# Design review: a minibinder against Mycoplasma genitalium MG134

Target, the uncharacterized protein MG134: MSFKKIAEMMRQAERETKKKTLAFEQQAFEYNYKNGAIKITILGDLTLKSINIDPVLIDASDKVILEEMIIEATNEAVSDVKTKYDNLVEKTMPKVPGLF

Starting minibinder, 82 residues: MLSREERRAARRIARFFRRLAEASPDPRLARALRELARAVRRDPELRRAFLKVLSSIDTSFLARFFGVRPEDVERALEEAER

The predicted pose of the binder on its target:
């Protein structure tokens, strides 16, 4: 692969990655914690859109336990979105066999 | 006929790739980057292609593509301007 083709490939890959990451950032993901006791909707840019807590869980939990469950549910959602984003970037990056 | 400014641009781009080669942990990549540095000095079309790359692409993407750290790309850009 010539150096000129490598330059074209780099620009094309960057444009494609940017397009896909911008779309991902606007995508909504729903996460269910403890079979839906806490539902979190989060965007790919890590913006939390909503948290829904089953009223039964509110009645059954003390304040500290509920707060801990909300933290855990949120951290799980954030961690998964971050993993998905990293995988997207990795999949769109070209391998560079022609450079060598 | 290359103008004085075109010769300066050619040297800057070549210096950038040489600095990037020095930062590369992979000897095969380093060798290819040094070859690229020589090629951009001699080839106006290649020089224009990589000018577009350097002006439009994120330094973190460049770092991933060349297998170096983003700070190595930033340093190479700064040193190429000297």
């Amino acid at each position: 692969m010539s150096f000129k083709k490598i330059a074209e490939m780099m620009r094309q890959a960057e444009r494609e990655t940017k397009k896909k990451t911008l779309a991902f950032e606007q995508q909504a993901f729903e996460y269910n914690y403890k079979n839906g006791a806490i539902k979190i909707t989060i965007l790919g840019d890590l913006t939390l859109k909503s948290i829904n807590i089953d009223p039964v869980l509110i009645d059954a939990s003390d304040k500290v336990i509920l707060e801990e469950m909300i933290i855990e549910a949120t951290n799980e959602a954030v961690s998964d979105v971050k993993t998905k984003y990293d995988n997207l970037v990795e999949k769109t990056m070209p391998k560079v066999p022609g450079l060598f | 006929m290359l103008s004085r400014e075109e010769r300066r641009a050619a040297r800057r781009i070549a210096r950038f790739f040489r600095r990037l080669a020095e930062a590369s942990p992979d000897p095969r990549l380093a060798r290819a980057l040094r070859e690229l540095a020589r090629a951009v000095r001699r080839d106006p079309e290649l020089r224009r292609a990589f000018l577009k790359v350097l002006s439009s692409i994120d330094t973190s993407f460049l770092a991933r593509f060349f297998g170096v750290r983003p700070e190595d790309v930033e340093r190479a850009l700064e040193e190429a301007e000297r």

The site combines a target helix carrying F3, A7, M10, R11 and E14 with a largely hydrophobic C-terminal stretch from V89 to F100. Binder helix 2 meets target F3, L99 and F100, helix 3 follows the target helix, and helix 4 spans both regions. All structures and binding effects here are computed, not measured.

## 1. S56Q

Predicted binding is about the same with S56Q as in the starting design. On binder helix 3, serine only grazes target R11 and E14, while the longer glutamine hydrogen bonds to R11. Competition from water may limit that bond's value, and the starting design remains the current lead.

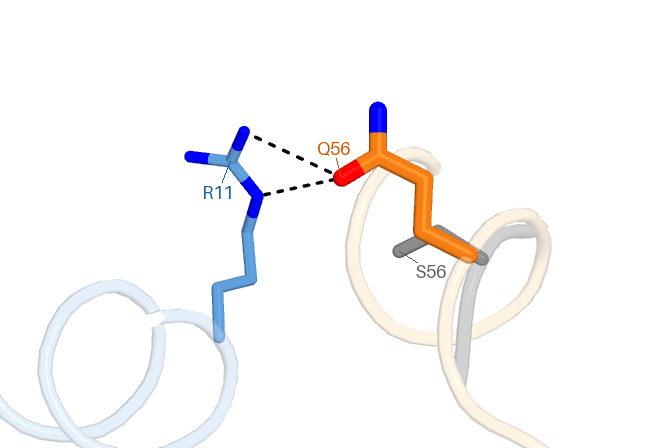
S56Q beside target R11, with the old side chain gray, the new one orange and the target blue. Dashes in these pictures mark polar contacts in a single prediction; only those that persist from model to model count as bonds in the text.

## 2. L29F

L29F is predicted to be harmless, but offers no gain and is not kept. Leucine on binder helix 2 rests against target F100, and the larger ring extends that contact to P97 without evident benefit.

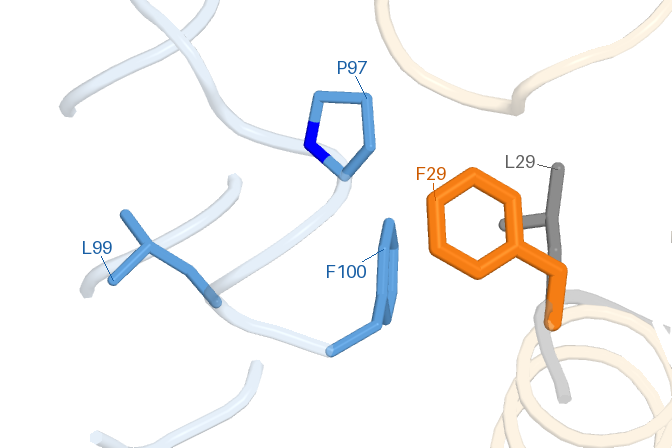
L29F with target P97, L99 and F100.

## 3. I57W

Computed binding goes down with I57W, and the mutation is dropped. From a binder loop, isoleucine nestles against target M10, R11 and E14. Tryptophan may be too bulky here, though this candidate cannot be placed reliably enough to tell.

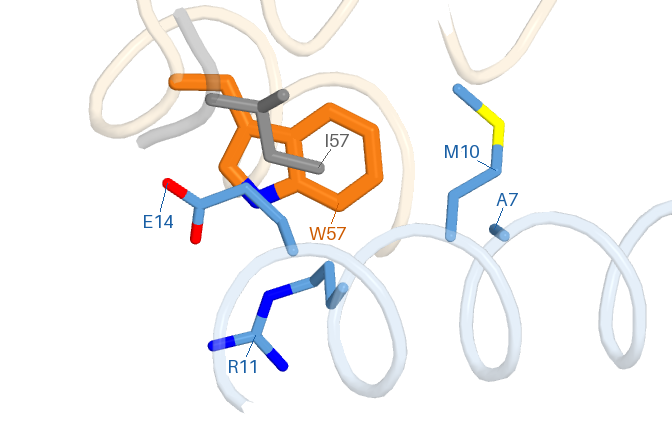
I57W laid onto the earlier design's pose, near target A7, M10, R11 and E14.

## 4. F61Y

The calculation neither favors nor disfavors F61Y, so the current lead stands. Phenylalanine on binder helix 4 contacts target A13, E14 and M93. Tyrosine gives up A13 and reaches T17, K18 and V89, a wider footprint that brings no advantage.

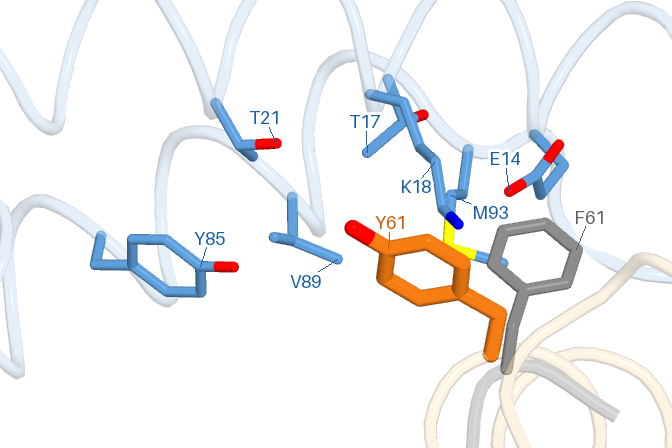
F61Y among target E14, T17, K18, V89 and M93.

## 5. F50Y

Predicted binding is stronger with F50Y, and this candidate becomes the current lead. The ring on binder helix 3 still lies against target F3 and A7, and tyrosine adds a hydrogen bond to the F3 backbone. The likely benefit is a polar anchor gained without sacrificing packing.

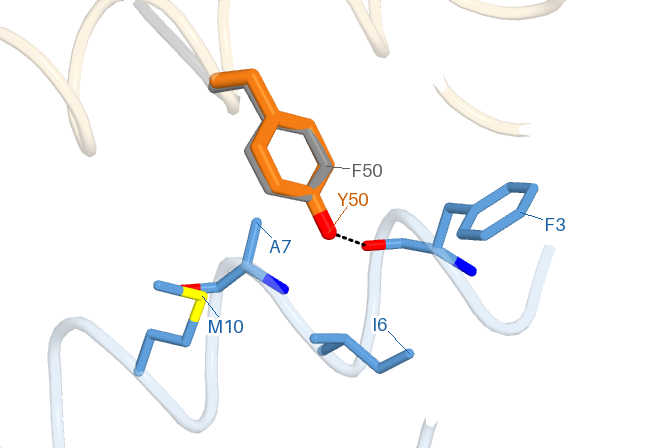
F50Y with target F3, I6, A7 and M10.

## 6. A32G

A32G leaves computed binding essentially unchanged and is set aside. In the current lead, this helix 2 alanine only brushes target F3, and glycine is similarly marginal against F3 and F100. The methyl group appears to contribute little.

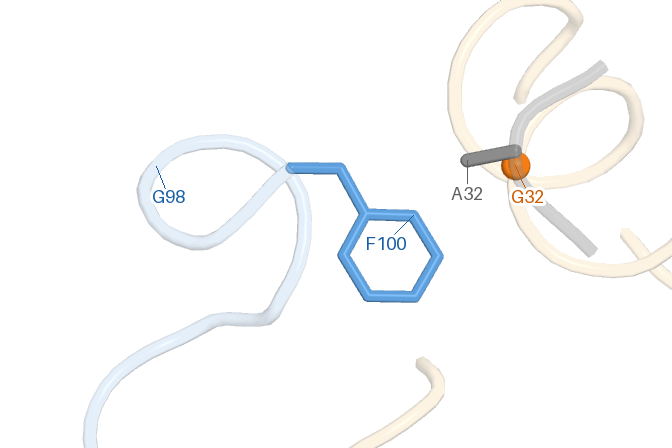
A32G near target G98 and F100.

## 7. D58P

D58P is predicted to be harmless. The binder loop's aspartate sits close to target E14, which is also negative, and proline replaces that pairing with a packing contact. The repulsion may be too mild to matter, and D58 stays.

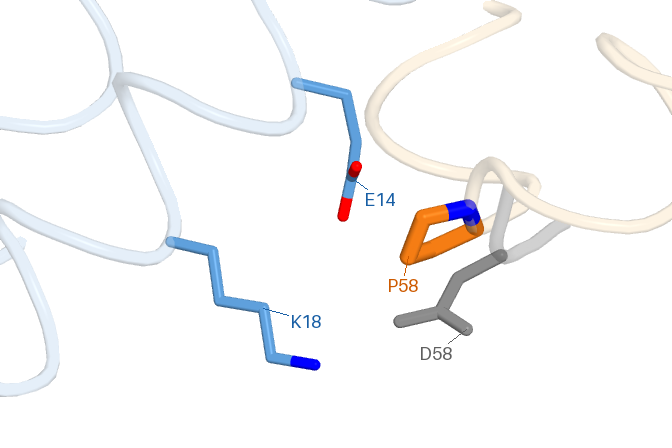
D58P beside target E14 and K18.

## 8. K52E

With K52E, predicted binding holds level. Lysine on binder helix 3 lies against the similarly charged target R11, whereas glutamate keeps the contact and forms a salt bridge. Elsewhere, binder D58 moves away from target E14, and binder F65 loses target P94. These changes may offset one another, and the mutation is not adopted.

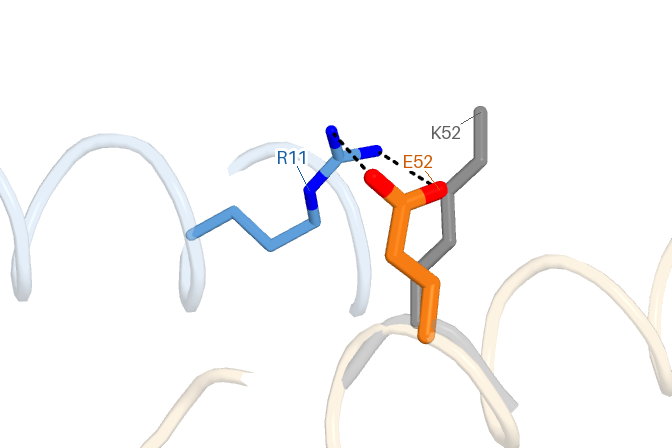
K52E beside target R11.

## 9. F66Y

F66Y makes no appreciable difference to computed binding. On binder helix 4, tyrosine retains phenylalanine's contact with target M10 and adds F100, while binder F61 and F65 pick up target M10 and M9, respectively. Despite the extra packing, the current lead is unchanged.

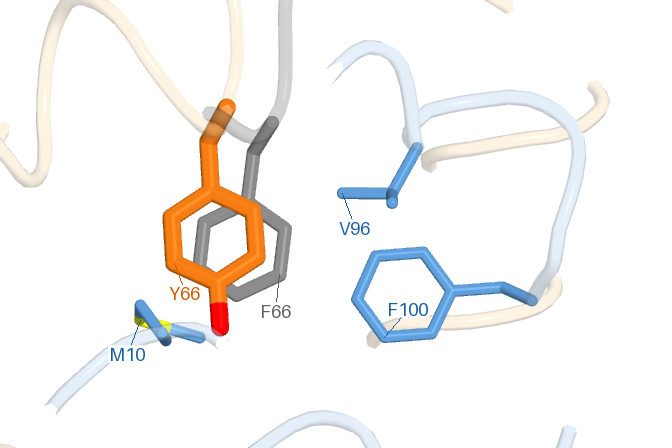
F66Y with target M10, V96 and F100.

## 10. R28I

The calculation is indifferent to R28I, which is not kept. Neither side chain at this helix 2 position holds a consistent contact with the target, which probably explains the result, although neighboring binder L29 gains target L99.

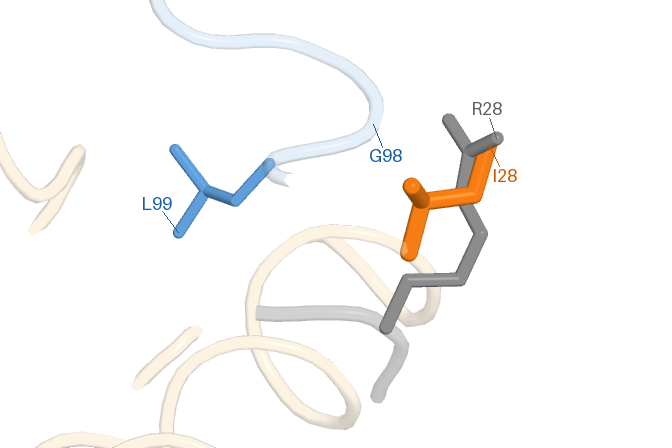
R28I near target G98 and L99.

## 11. F61L

F61L is predicted to be harmless. In the current lead, phenylalanine touches target A13, E14, T17 and M93, while leucine reaches only M93. Binder R64 also loses target V89, and binder D58 moves away from the like-charged E14. Either the lost packing is worth little or reduced repulsion compensates. F61 stays.

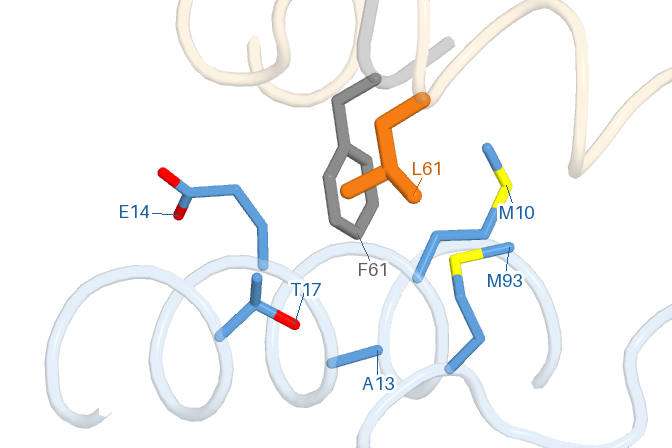
F61L among target M10, A13, E14, T17 and M93.

## 12. A49V

Computed binding stays about level with A49V, and alanine is retained. Both residues on binder helix 3 merely skim target A7, so the added bulk seems to find nothing useful to fill.

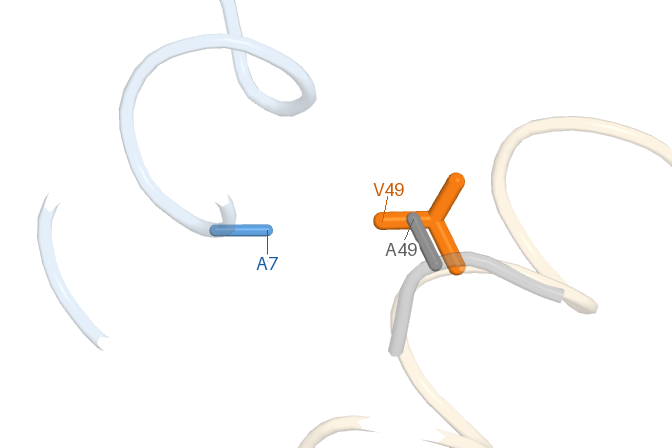
A49V beside target A7.

## 13. F66L

F66L has little effect on predicted binding and is not carried forward. Leucine keeps target M10 and adds F100, suggesting that a ring is unnecessary here. Binder L62 gains M10 as binder V53 loses it, and binder D58 trades its charge conflict with target E14 for a backbone hydrogen bond.

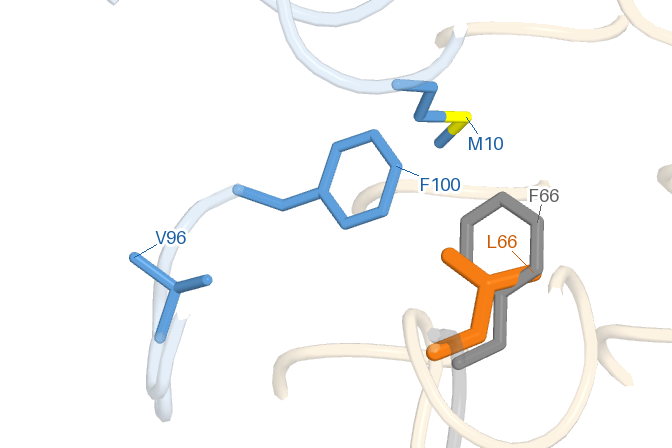
F66L with target M10, V96 and F100.

## 14. L29R

L29R is predicted to be helpful and joins F50Y in the current lead. Leucine at this stage only grazes target V96 and G98, whereas arginine lies against F100. Binder A32 also gains target L99, and binder F65 gains target M9 and F100. The target's tail may be better seated, but L29F also touches F100 without benefit, so the contacts do not fully explain the gain.

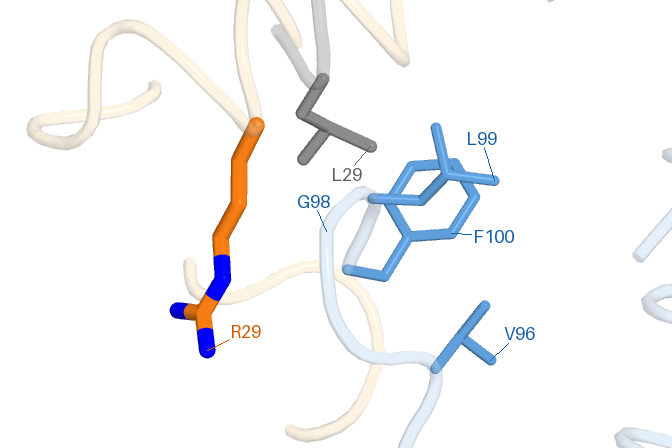
L29R with target V96, G98, L99 and F100.

## 15. Y50H

Predicted binding is far weaker with Y50H, so Y50 stays. In the current lead, tyrosine packs against target F3 and A7 and hydrogen bonds to the backbone of both. Histidine retains only the A7 packing, and binder A32, E45 and K52 lose packing against target F100, K4 and R11, respectively. The shorter side chain probably matches neither phenylalanine's coverage of F3 nor tyrosine's reach to the backbone.

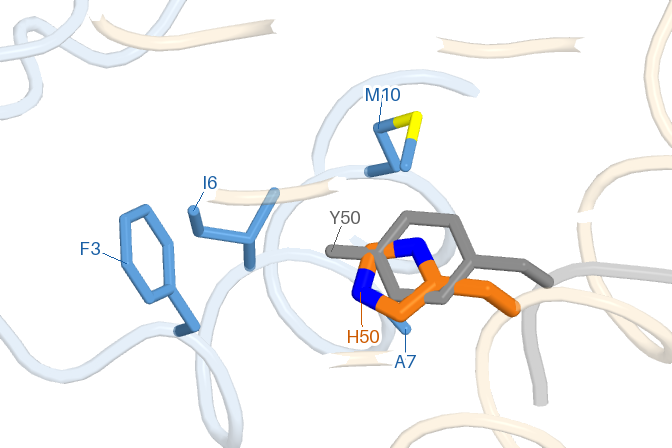
Y50H with target F3, I6, A7 and M10.

## 16. F61W

Computed binding goes up with F61W, which enters the current lead. Tryptophan preserves the contacts with target A13, E14, T17 and M93, adds M10 and P94, and hydrogen bonds to T17, although binder F65 loses M93. The broad indole with its NH donor plausibly ties the target's helix and loop together better than phenylalanine, tyrosine or leucine.

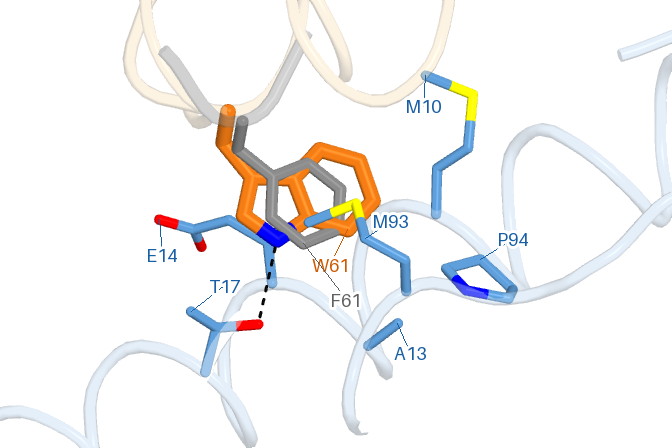
F61W among target M10, A13, E14, T17, M93 and P94.

## 17. R64Y

R64Y is strongly disfavored by the calculation and is discarded. Arginine on binder helix 4 forms salt bridges with target D86 and E90 while lying across V89 and M93. Tyrosine keeps only M93. Among more distant shifts, binder Y50 loses its hydrogen bond to target A7, binder E45 loses packing against target K4, and binder L36 gains target F100. Losing the charge that complements the acidic patch is the likeliest main cause.

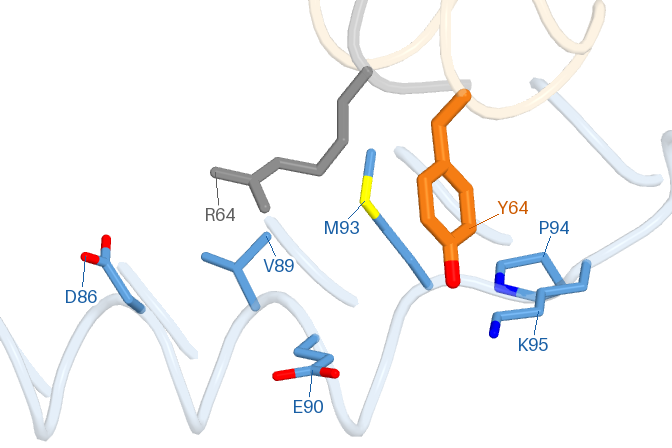
R64Y with target D86, V89, E90 and M93.

## The resulting design

The best design carries L29R, F50Y and F61W. Its predicted binding is far stronger than the starting design's, and its interface is modelled with confidence.

Final sequence: MLSREERRAARRIARFFRRLAEASPDPRRARALRELARAVRRDPELRRAYLKVLSSIDTSWLARFFGVRPEDVERALEEAER

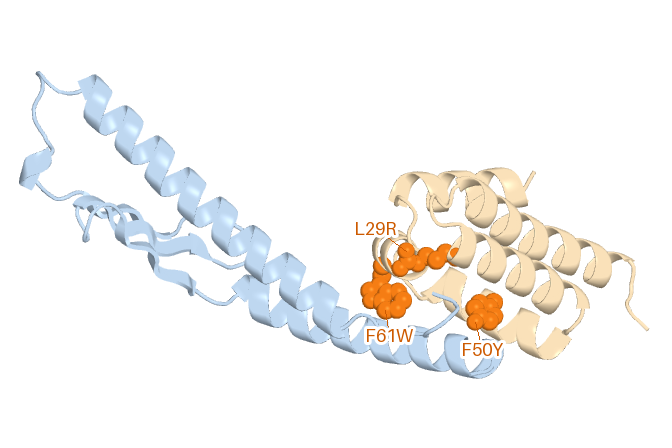
The final complex, with the target pale blue, the binder pale orange and the L29R, F50Y and F61W side chains as orange spheres.

## What MG134 wants from a binder

The predictions favor side chains that combine packing with a polar interaction. On the binder, that means tyrosine at 50 to reach the backbone of target F3 and A7, tryptophan at 61 to span target M10, T17 and M93, and arginine at 64 to pair with target D86 and E90. Arginine is also favored at binder position 29, though its role is less clear because it has no steady target contact in the final model. Around these, hydrophobic binder residues V53, I57, F65 and F66 cover target M10.

The calculations argue against histidine at binder position 50, tyrosine at 64 and tryptophan at 57. They tolerate the mutations tried at 28, 32, 49, 52, 56, 58 and 66, but show no gain from simply adding a polar partner for target R11 or removing the like charge beside target E14.